The target is a Roadblock/LAMTOR2 domain-containing protein from unclassified candidate division Zixibacteria.

Target sequence: MLAVKQDKKENKFQNALEYLGEYRGVKGAVIFDIEGLVVGYLSRDGFDAEIFSPLVLLMHDNINAIMKRLGEKPAQSIVVKNPDSWITVIRIGNLVLVVNADNKTDELLKVRIGQAVDMIETHLRDKYPLLVK

Starting nanobody, numbered sequentially along the chain: QVQLVESGGGLVQPGGSLRLSCAASGFPFSGYSMNWYRQVPGQGLEWVTSISSRGRTLYADSVKGRFTVSRDNPKSTVSLQMNSLKPEDTGVYYCMAFDEDYYFDKHWGQGTQVTVSS

Predicted complex (target, then binder):
Amino acid sequence: MLAVKQDKKENKFQNALEYLGEYRGVKGAVIFDIEGLVVGYLSRDGFDAEIFSPLVLLMHDNINAIMKRLGEKPAQSIVVKNPDSWITVIRIGNLVLVVNADNKTDELLKVRIGQAVDMIETHLRDKYPLLVK
Amino acid sequence: QVQLVESGGGLVQPGGSLRLSCAASGFPFSGYSMNWYRQVPGQGLEWVTSISSRGRTLYADSVKGRFTVSRDNPKSTVSLQMNSLKPEDTGVYYCMAFDEDYYFDKHWGQGTQVTVSS
Repeated sequence: MLAVKQDKKENKFQNALEYLGEYRGVKGAVIFDIEGLVVGYLSRDGFDAEIFSPLVLLMHDNINAIMKRLGEKPAQSIVVKNPDSWITVIRIGNLVLVVNADNKTDELLKVRIGQAVDMIETHLRDKYPLLVK
Repeated sequence: QVQLVESGGGLVQPGGSLRLSCAASGFPFSGYSMNWYRQVPGQGLEWVTSISSRGRTLYADSVKGRFTVSRDNPKSTVSLQMNSLKPEDTGVYYCMAFDEDYYFDKHWGQGTQVTVSS
């Protein structure tokens, strides 16, 4: 997990995660690829990206298998809310962004997520142009 | 169908003020996040400020305390009051809208030029 490169200027994935962390209600966030490899994470209050990533990928893949059987387009975002948590899952090219926040969050988190998605998508396009449509 | 039209740009001296406006049509404006970005010569797009569907605001550190964003949902407009302008604020300012529940359909305006020069 901590074997991430030291090139902070080039790691815009981590910049997007840190931006999300400026919102007080965020418990954690992770970016992983469709094979489950963690690309970056932010942890607060014991958030464990290595536990979240494979479980959220499993959920994401199963929901999209269901969407396919229903004749629907795949989900680009999934939101799970319970009394304590607001979990947002967003597919961005070959990556998945997960934001885990407390249930006291408001629409400002949605705005921050939109901006983080822009940061991630732009970085994918710039660094891996053949992997992003 | 969807249209965002910015206006209010111009030439102003350092320390001056400008008020930008963005008129929106063709989508359910009141449910969208409205955003201002700027293109500074020689740099990529830079986020400036956002206003949520419910009127909550966020500002980039470089403009905090100098810029104020507001929205008028009945008129489908968003405004950016820019005070204490600096030469570093020079650029093309774009209005952008996205649905807070669906992040990939973004609508962009054509931009309005702001030039801060002594």

All structures and outcomes here are computed rather than measured, so real binding may differ.

The first candidate carries Arg56Leu and Tyr103Asn. In the starting binder, Arg56 of CDR2 forms a salt bridge with target Asp106 and leans on Leu108, while Tyr103 of CDR3 lies against target Ile90, Ile113 and Gly114. Modeling suggests that the binder loses a great deal of affinity. No reliable pose emerges. Removing a charge pair and putting a polar amide on a nonpolar patch could both be costly, but their effects cannot be separated. The starting design remains the running best.

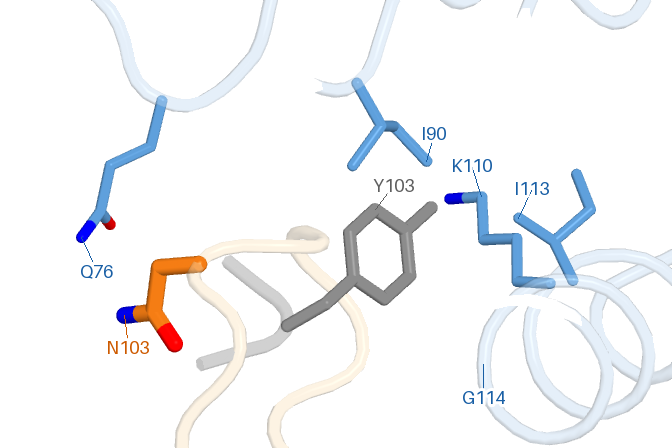
Tyr103Asn near target Ile90, Ile113 and Gly114, with the old side chain gray, the new one orange and target residues blue. Here and below, any dashes link polar atoms that lie close in one sampled model; a bond that most other predictions lack is treated as absent in the text.

Next come Arg54His and Arg56Ile, both in CDR2. Arg54 rests against target Glu107, beside the bridge from binder Arg56 to target Asp106. Relative to the running best, predicted binding deteriorates. The variant cannot be placed with confidence, though taking positive charge away from this acidic stretch of the target is a plausible cause.

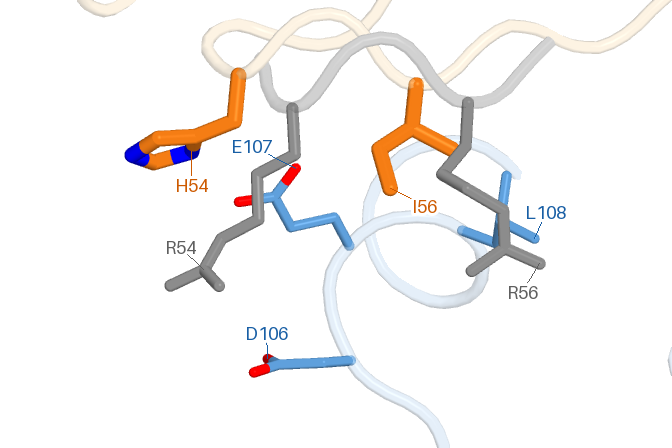
Arg54His and Arg56Ile beside target Asp106, Glu107 and Leu108.

Arg56Phe and Thr57Ile replace the arginine that pairs with target Asp106 and a CDR2 neighbor that only grazes target Leu108. Against the running best, this candidate likely loses on binding. Its contacts are uncertain. Leucine, isoleucine and phenylalanine at binder position 56 all accompany losses, which suggests that nonpolar bulk cannot stand in for the salt bridge, although each comes with a second edit.

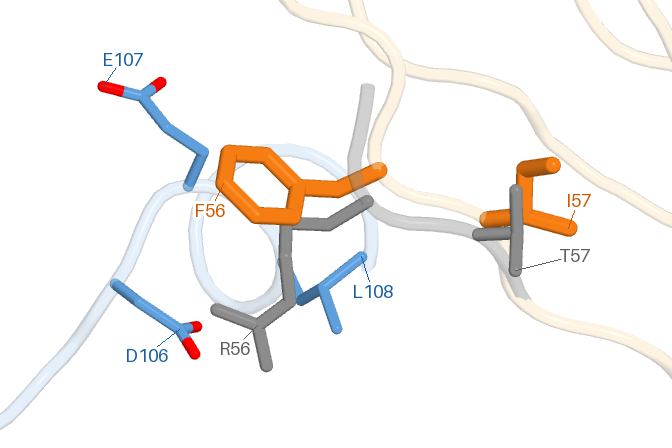
Arg56Phe and Thr57Ile with target Asp106, Glu107 and Leu108.

Ser50Tyr changes a small CDR2 residue that hydrogen-bonds to target Gln115. Judged against the running best, the variant's predicted hold on the target is looser. There is no dependable pose to inspect, but a phenol ring may be too large for a space where serine already reaches its partner.

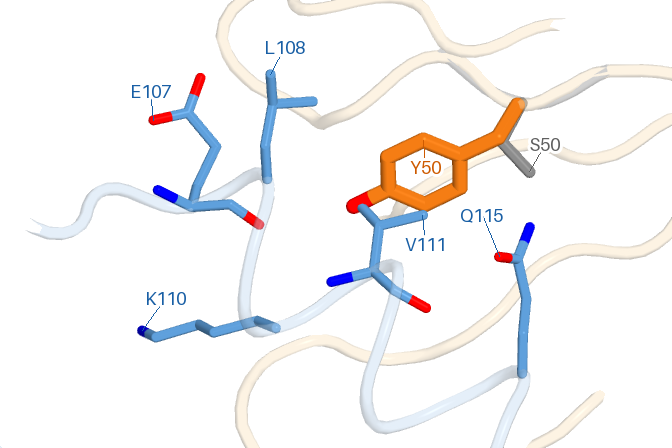
Ser50Tyr laid onto the earlier design's pose, near target Val111 and Gln115.

Arg54Gly removes the CDR2 side chain lying against target Glu107. Modeling suggests that the binder retains about the same affinity. Glycine hardly reaches Glu107, but binder Arg56 now settles against that glutamate, while binder Leu58 loses touch with target Val111. The Arg54 side chain thus seems dispensable, perhaps because Arg56 covers for it. The edit is not carried forward from this candidate.

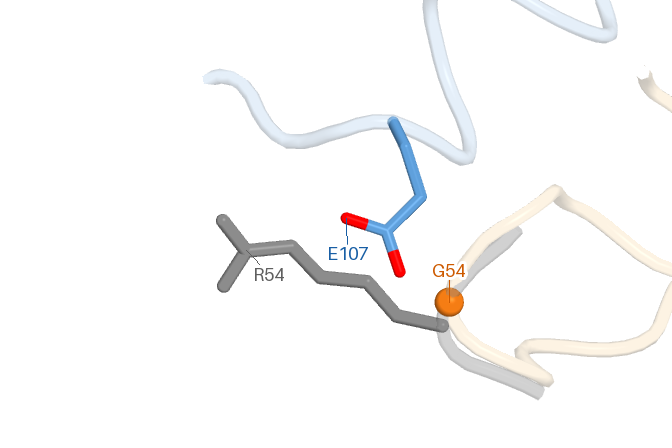
Arg54Gly next to target Glu107.

Tyr103Pro and Phe104Leu replace adjacent aromatics in CDR3. The tyrosine covers target Ile90, Ile113 and Gly114, and the phenylalanine meets target Gln76, Ile90 and Val117. Relative to the running best, predicted binding improves. Pro103 sits on target Ile90, Gly114 and Val117, and Leu104 also touches Val117. Compact nonpolar residues may fit this patch between strand and helix more easily, and proline may steady the loop by restricting its backbone. Both edits enter the running best.

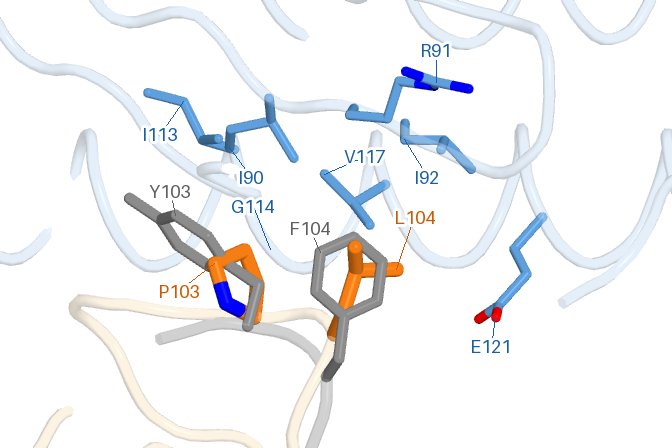
Tyr103Pro and Phe104Leu with target Ile90, Ile113, Gly114 and Val117.

On that background, Arg54Asp is paired with Phe98Ser. Arg54 touches target Glu107, and Phe98 of CDR3 lies on the target helix at Val111 and Gly114. Against the running best, the pair likely loses on binding. Ser98 makes no lasting contact, and Asp54 puts a negative charge beside target Glu107, which binder Glu100 now approaches too. Lost packing and charge repulsion could each contribute.

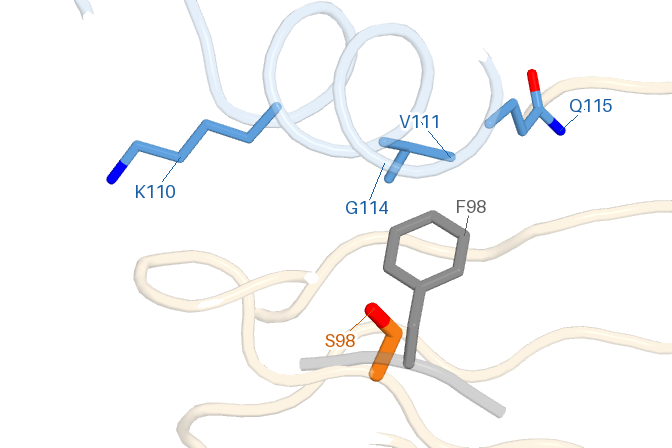
Phe98Ser facing target Lys110, Val111, Gly114 and Gln115.

Phe98Asp, on its own, swaps the ring covering target Val111 and Gly114 for a short carboxylate. The variant's computed hold is far looser than that of the running best. Its placement is unresolved. Aspartate probably gives up the ring's packing while bringing negative charge toward a helix that already carries target Asp118.

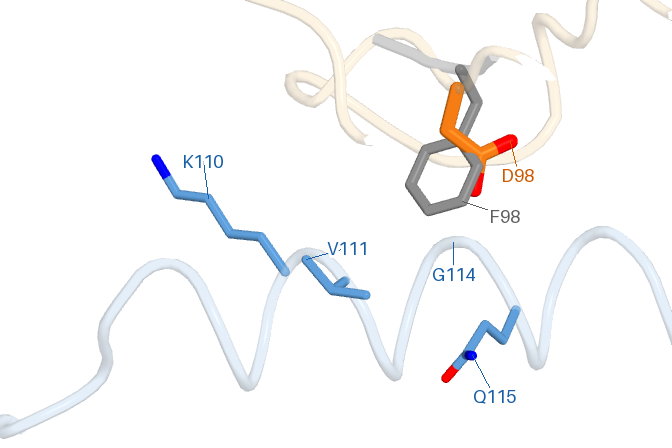
Phe98Asp superimposed on the earlier design's pose, by target Val111 and Gly114.

Another candidate combines Leu58Phe with Phe98Pro. In the running best, Leu58 of CDR2 contacts target Leu108, and Phe98 rests on target Val111 and Gly114. Modeling suggests a large loss of affinity, and leaves no trustworthy picture of the complex. The larger residue at 58 might crowd the helix, or proline might distort the base of CDR3 while failing to reach the target.

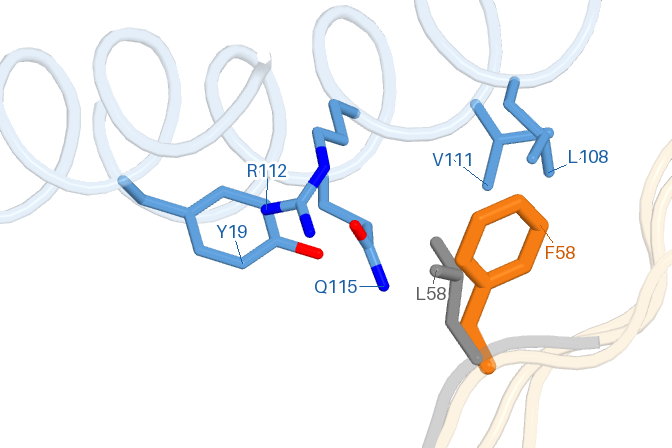
Leu58Phe overlaid on the earlier design's pose, among target Tyr19, Leu108, Val111 and Arg112.

Pro103Tyr restores the original residue where proline touches target Ile90, Gly114 and Val117, leaving binder Leu104 in place. Relative to the running best, binding is expected to deteriorate. Tyrosine keeps those partners and adds target Lys110 and Ile113, yet binder Tyr102 loses its hydrogen bond to target Gln76. This single edit shows that proline itself matters on this background. Since the broader footprint does not help, its advantage probably lies in the shape of the loop.

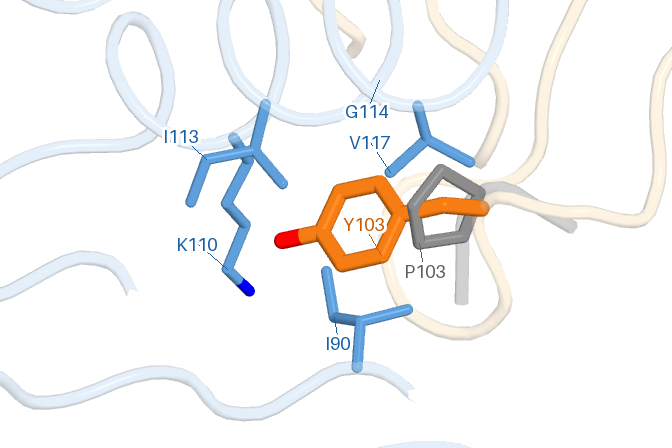
Pro103Tyr against target Ile90, Lys110, Ile113, Gly114 and Val117.

Tyr102Asp now accompanies Pro103Tyr. Tyr102 of CDR3 both leans on and hydrogen-bonds to target Gln76, and Pro103 occupies the patch around target Ile90. This candidate likely loses to the running best on binding. Asp102 keeps a hydrogen bond to Gln76 without the packing, Tyr103 spreads out as before, and binder Leu104 comes away from target Val117. Pro103Tyr alone is already unfavorable, so the aspartate's share is unclear.

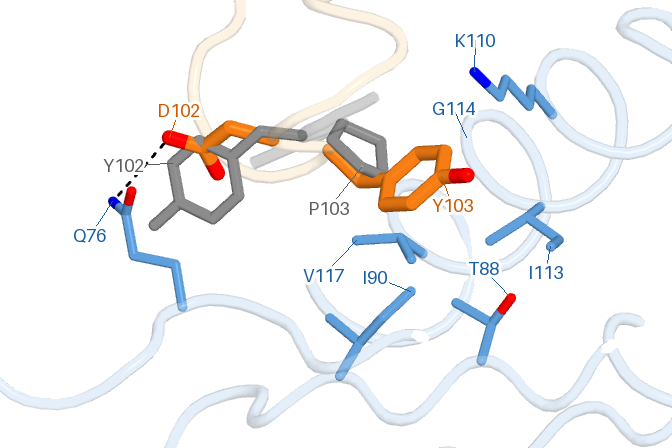
Tyr102Asp and Pro103Tyr with target Gln76, Ile90, Gly114 and Val117.

Ser50Thr and Asp101Arg alter two polar sites: Ser50 hydrogen-bonds to target Gln115, and Asp101 of CDR3 forms a salt bridge with target Lys110. Judged against the running best, the modeled hold is much looser. The new contacts cannot be read reliably. Reversing the charge opposite Lys110 would turn attraction into repulsion, although threonine's extra methyl group may also be unwelcome.

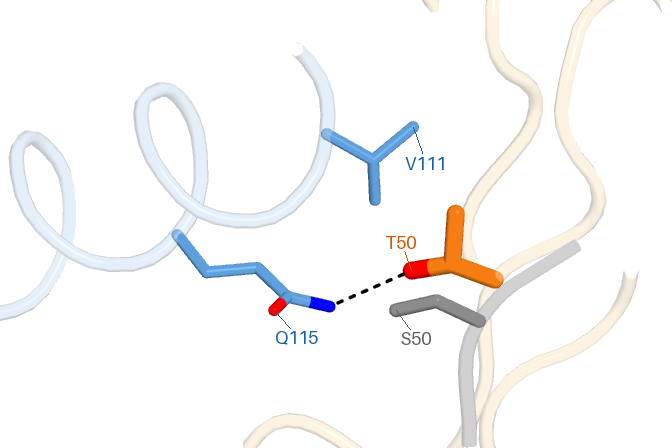
Ser50Thr beside target Val111 and Gln115.

Arg56Ser and Pro103Gly shrink a residue in each of CDR2 and CDR3. In the running best, Arg56 bridges to target Asp106 and Glu107 and lies along Leu108, while Pro103 meets target Ile90, Gly114 and Val117. Modeling suggests that affinity falls sharply. No convincing arrangement is found. Serine cannot supply the charge, and glycine offers neither proline's nonpolar surface nor its stiffness, so both sites may suffer.

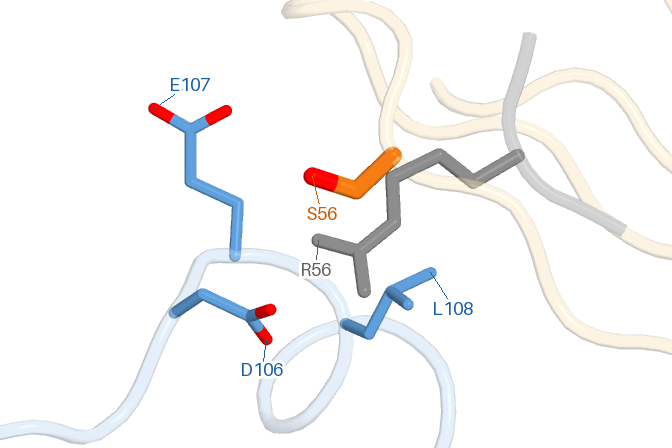
Arg56Ser near target Asp106, Glu107 and Leu108.

Phe98Arg puts a long, positive side chain in place of the ring on target Val111 and Gly114. Relative to the running best, computed binding improves. Arg98 still lies over target Gly114, hydrogen-bonds to its backbone and forms a salt bridge with target Asp118. Meanwhile binder Tyr102 loses its hydrogen bond to target Gln76, and binder Pro103 lifts off Gly114. The new polar contacts apparently outweigh these losses, with arginine offering a reach and charge that serine, aspartate and proline lack. The edit joins the running best.

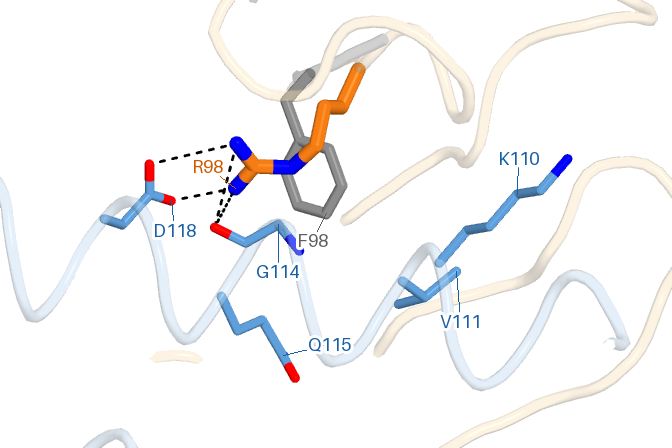
Phe98Arg with target Val111, Gly114 and Asp118.

Arg54Gly is then combined with Tyr102Asn. Arg54 still rests on target Glu107, while Tyr102 now only brushes target Gln76 and Ser77. Against the running best, this candidate likely wins on binding. Asn102 nestles against Gln76 and hydrogen-bonds to it. Gly54 scarcely meets Glu107, and binder Arg56 loses its bridge to that residue. The earlier tie for Arg54Gly hints that the short amide supplies the gain, but neither edit is isolated on this background. Both are carried forward.

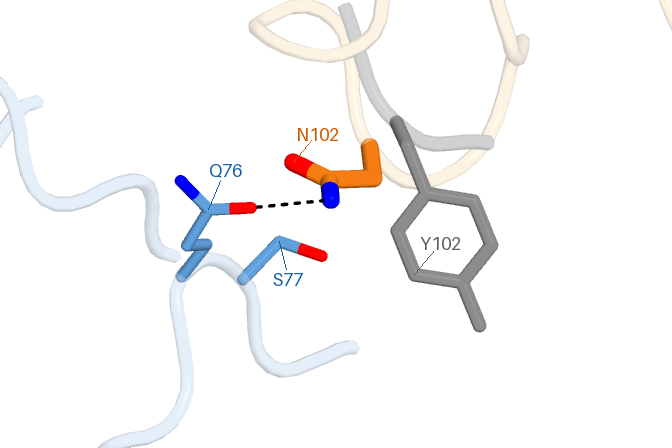
Tyr102Asn beside target Gln76 and Ser77.

Ser53Asn and Arg98Phe change a CDR2 serine that skims target Glu107 and the arginine that engages target Gly114 and Asp118. Judged against the running best, the predicted hold is far looser. Asn53 stays as peripheral as the serine. Phe98 returns to target Val111 and Gly114, and binder Pro103 regains Gly114, but the salt bridge and backbone hydrogen bond are gone. Their loss is the likeliest cause, given the result for Phe98Arg alone, though Asn53 may add to it.

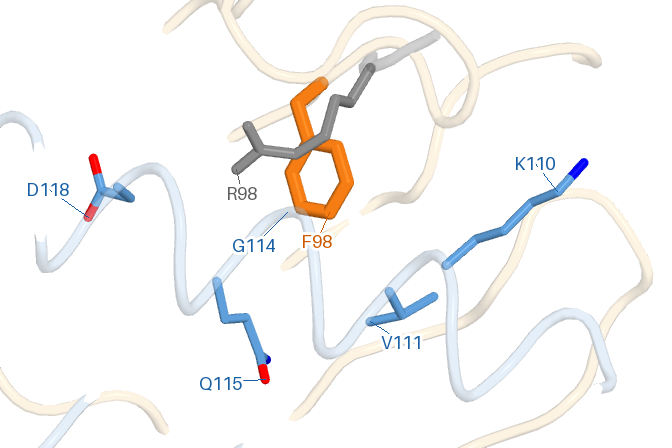
Arg98Phe facing target Val111, Gly114 and Asp118.

The best design overall carries Arg54Gly, Phe98Arg, Tyr102Asn, Tyr103Pro and Phe104Leu. It is predicted to bind far better than the starting nanobody, with a confidently modeled interface.

Final sequence: QVQLVESGGGLVQPGGSLRLSCAASGFPFSGYSMNWYRQVPGQGLEWVTSISSGGRTLYADSVKGRFTVSRDNPKSTVSLQMNSLKPEDTGVYYCMARDEDNPLDKHWGQGTQVTVSS

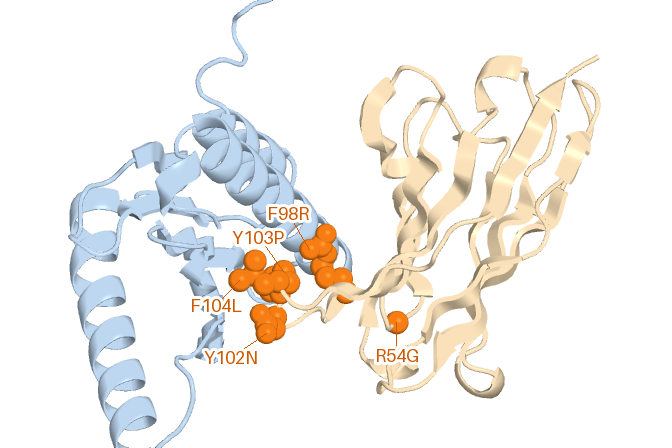
The whole final complex, with the target pale blue, the binder pale orange and side chains that differ from the start as orange spheres.

The predictions favor a binder that matches the charges along the target's helix and the loop leading into it. Binder Arg56 pairs with target Asp106, binder Asp101 with target Lys110, and binder Lys106 with target Asp118 and Glu121. At binder position 98 they favor arginine, which reaches both Asp118 and the Gly114 backbone. That preference is supported by a single edit, whereas the cases for Arg56 and Asp101 rest on paired edits, and Lys106 is never varied.

Over target Ile90 and Val117, the predictions favor compact nonpolar residues, especially proline at binder position 103, here with leucine at 104. A small amide at 102 appears to suit target Gln76, and position 54 can do without a side chain. They disfavor tyrosine at binder position 50, a return to tyrosine at 103 and aspartate at 98. With less certainty, they also argue against removing the charge at 56, placing an acid beside target Glu107 or setting a positive residue opposite target Lys110.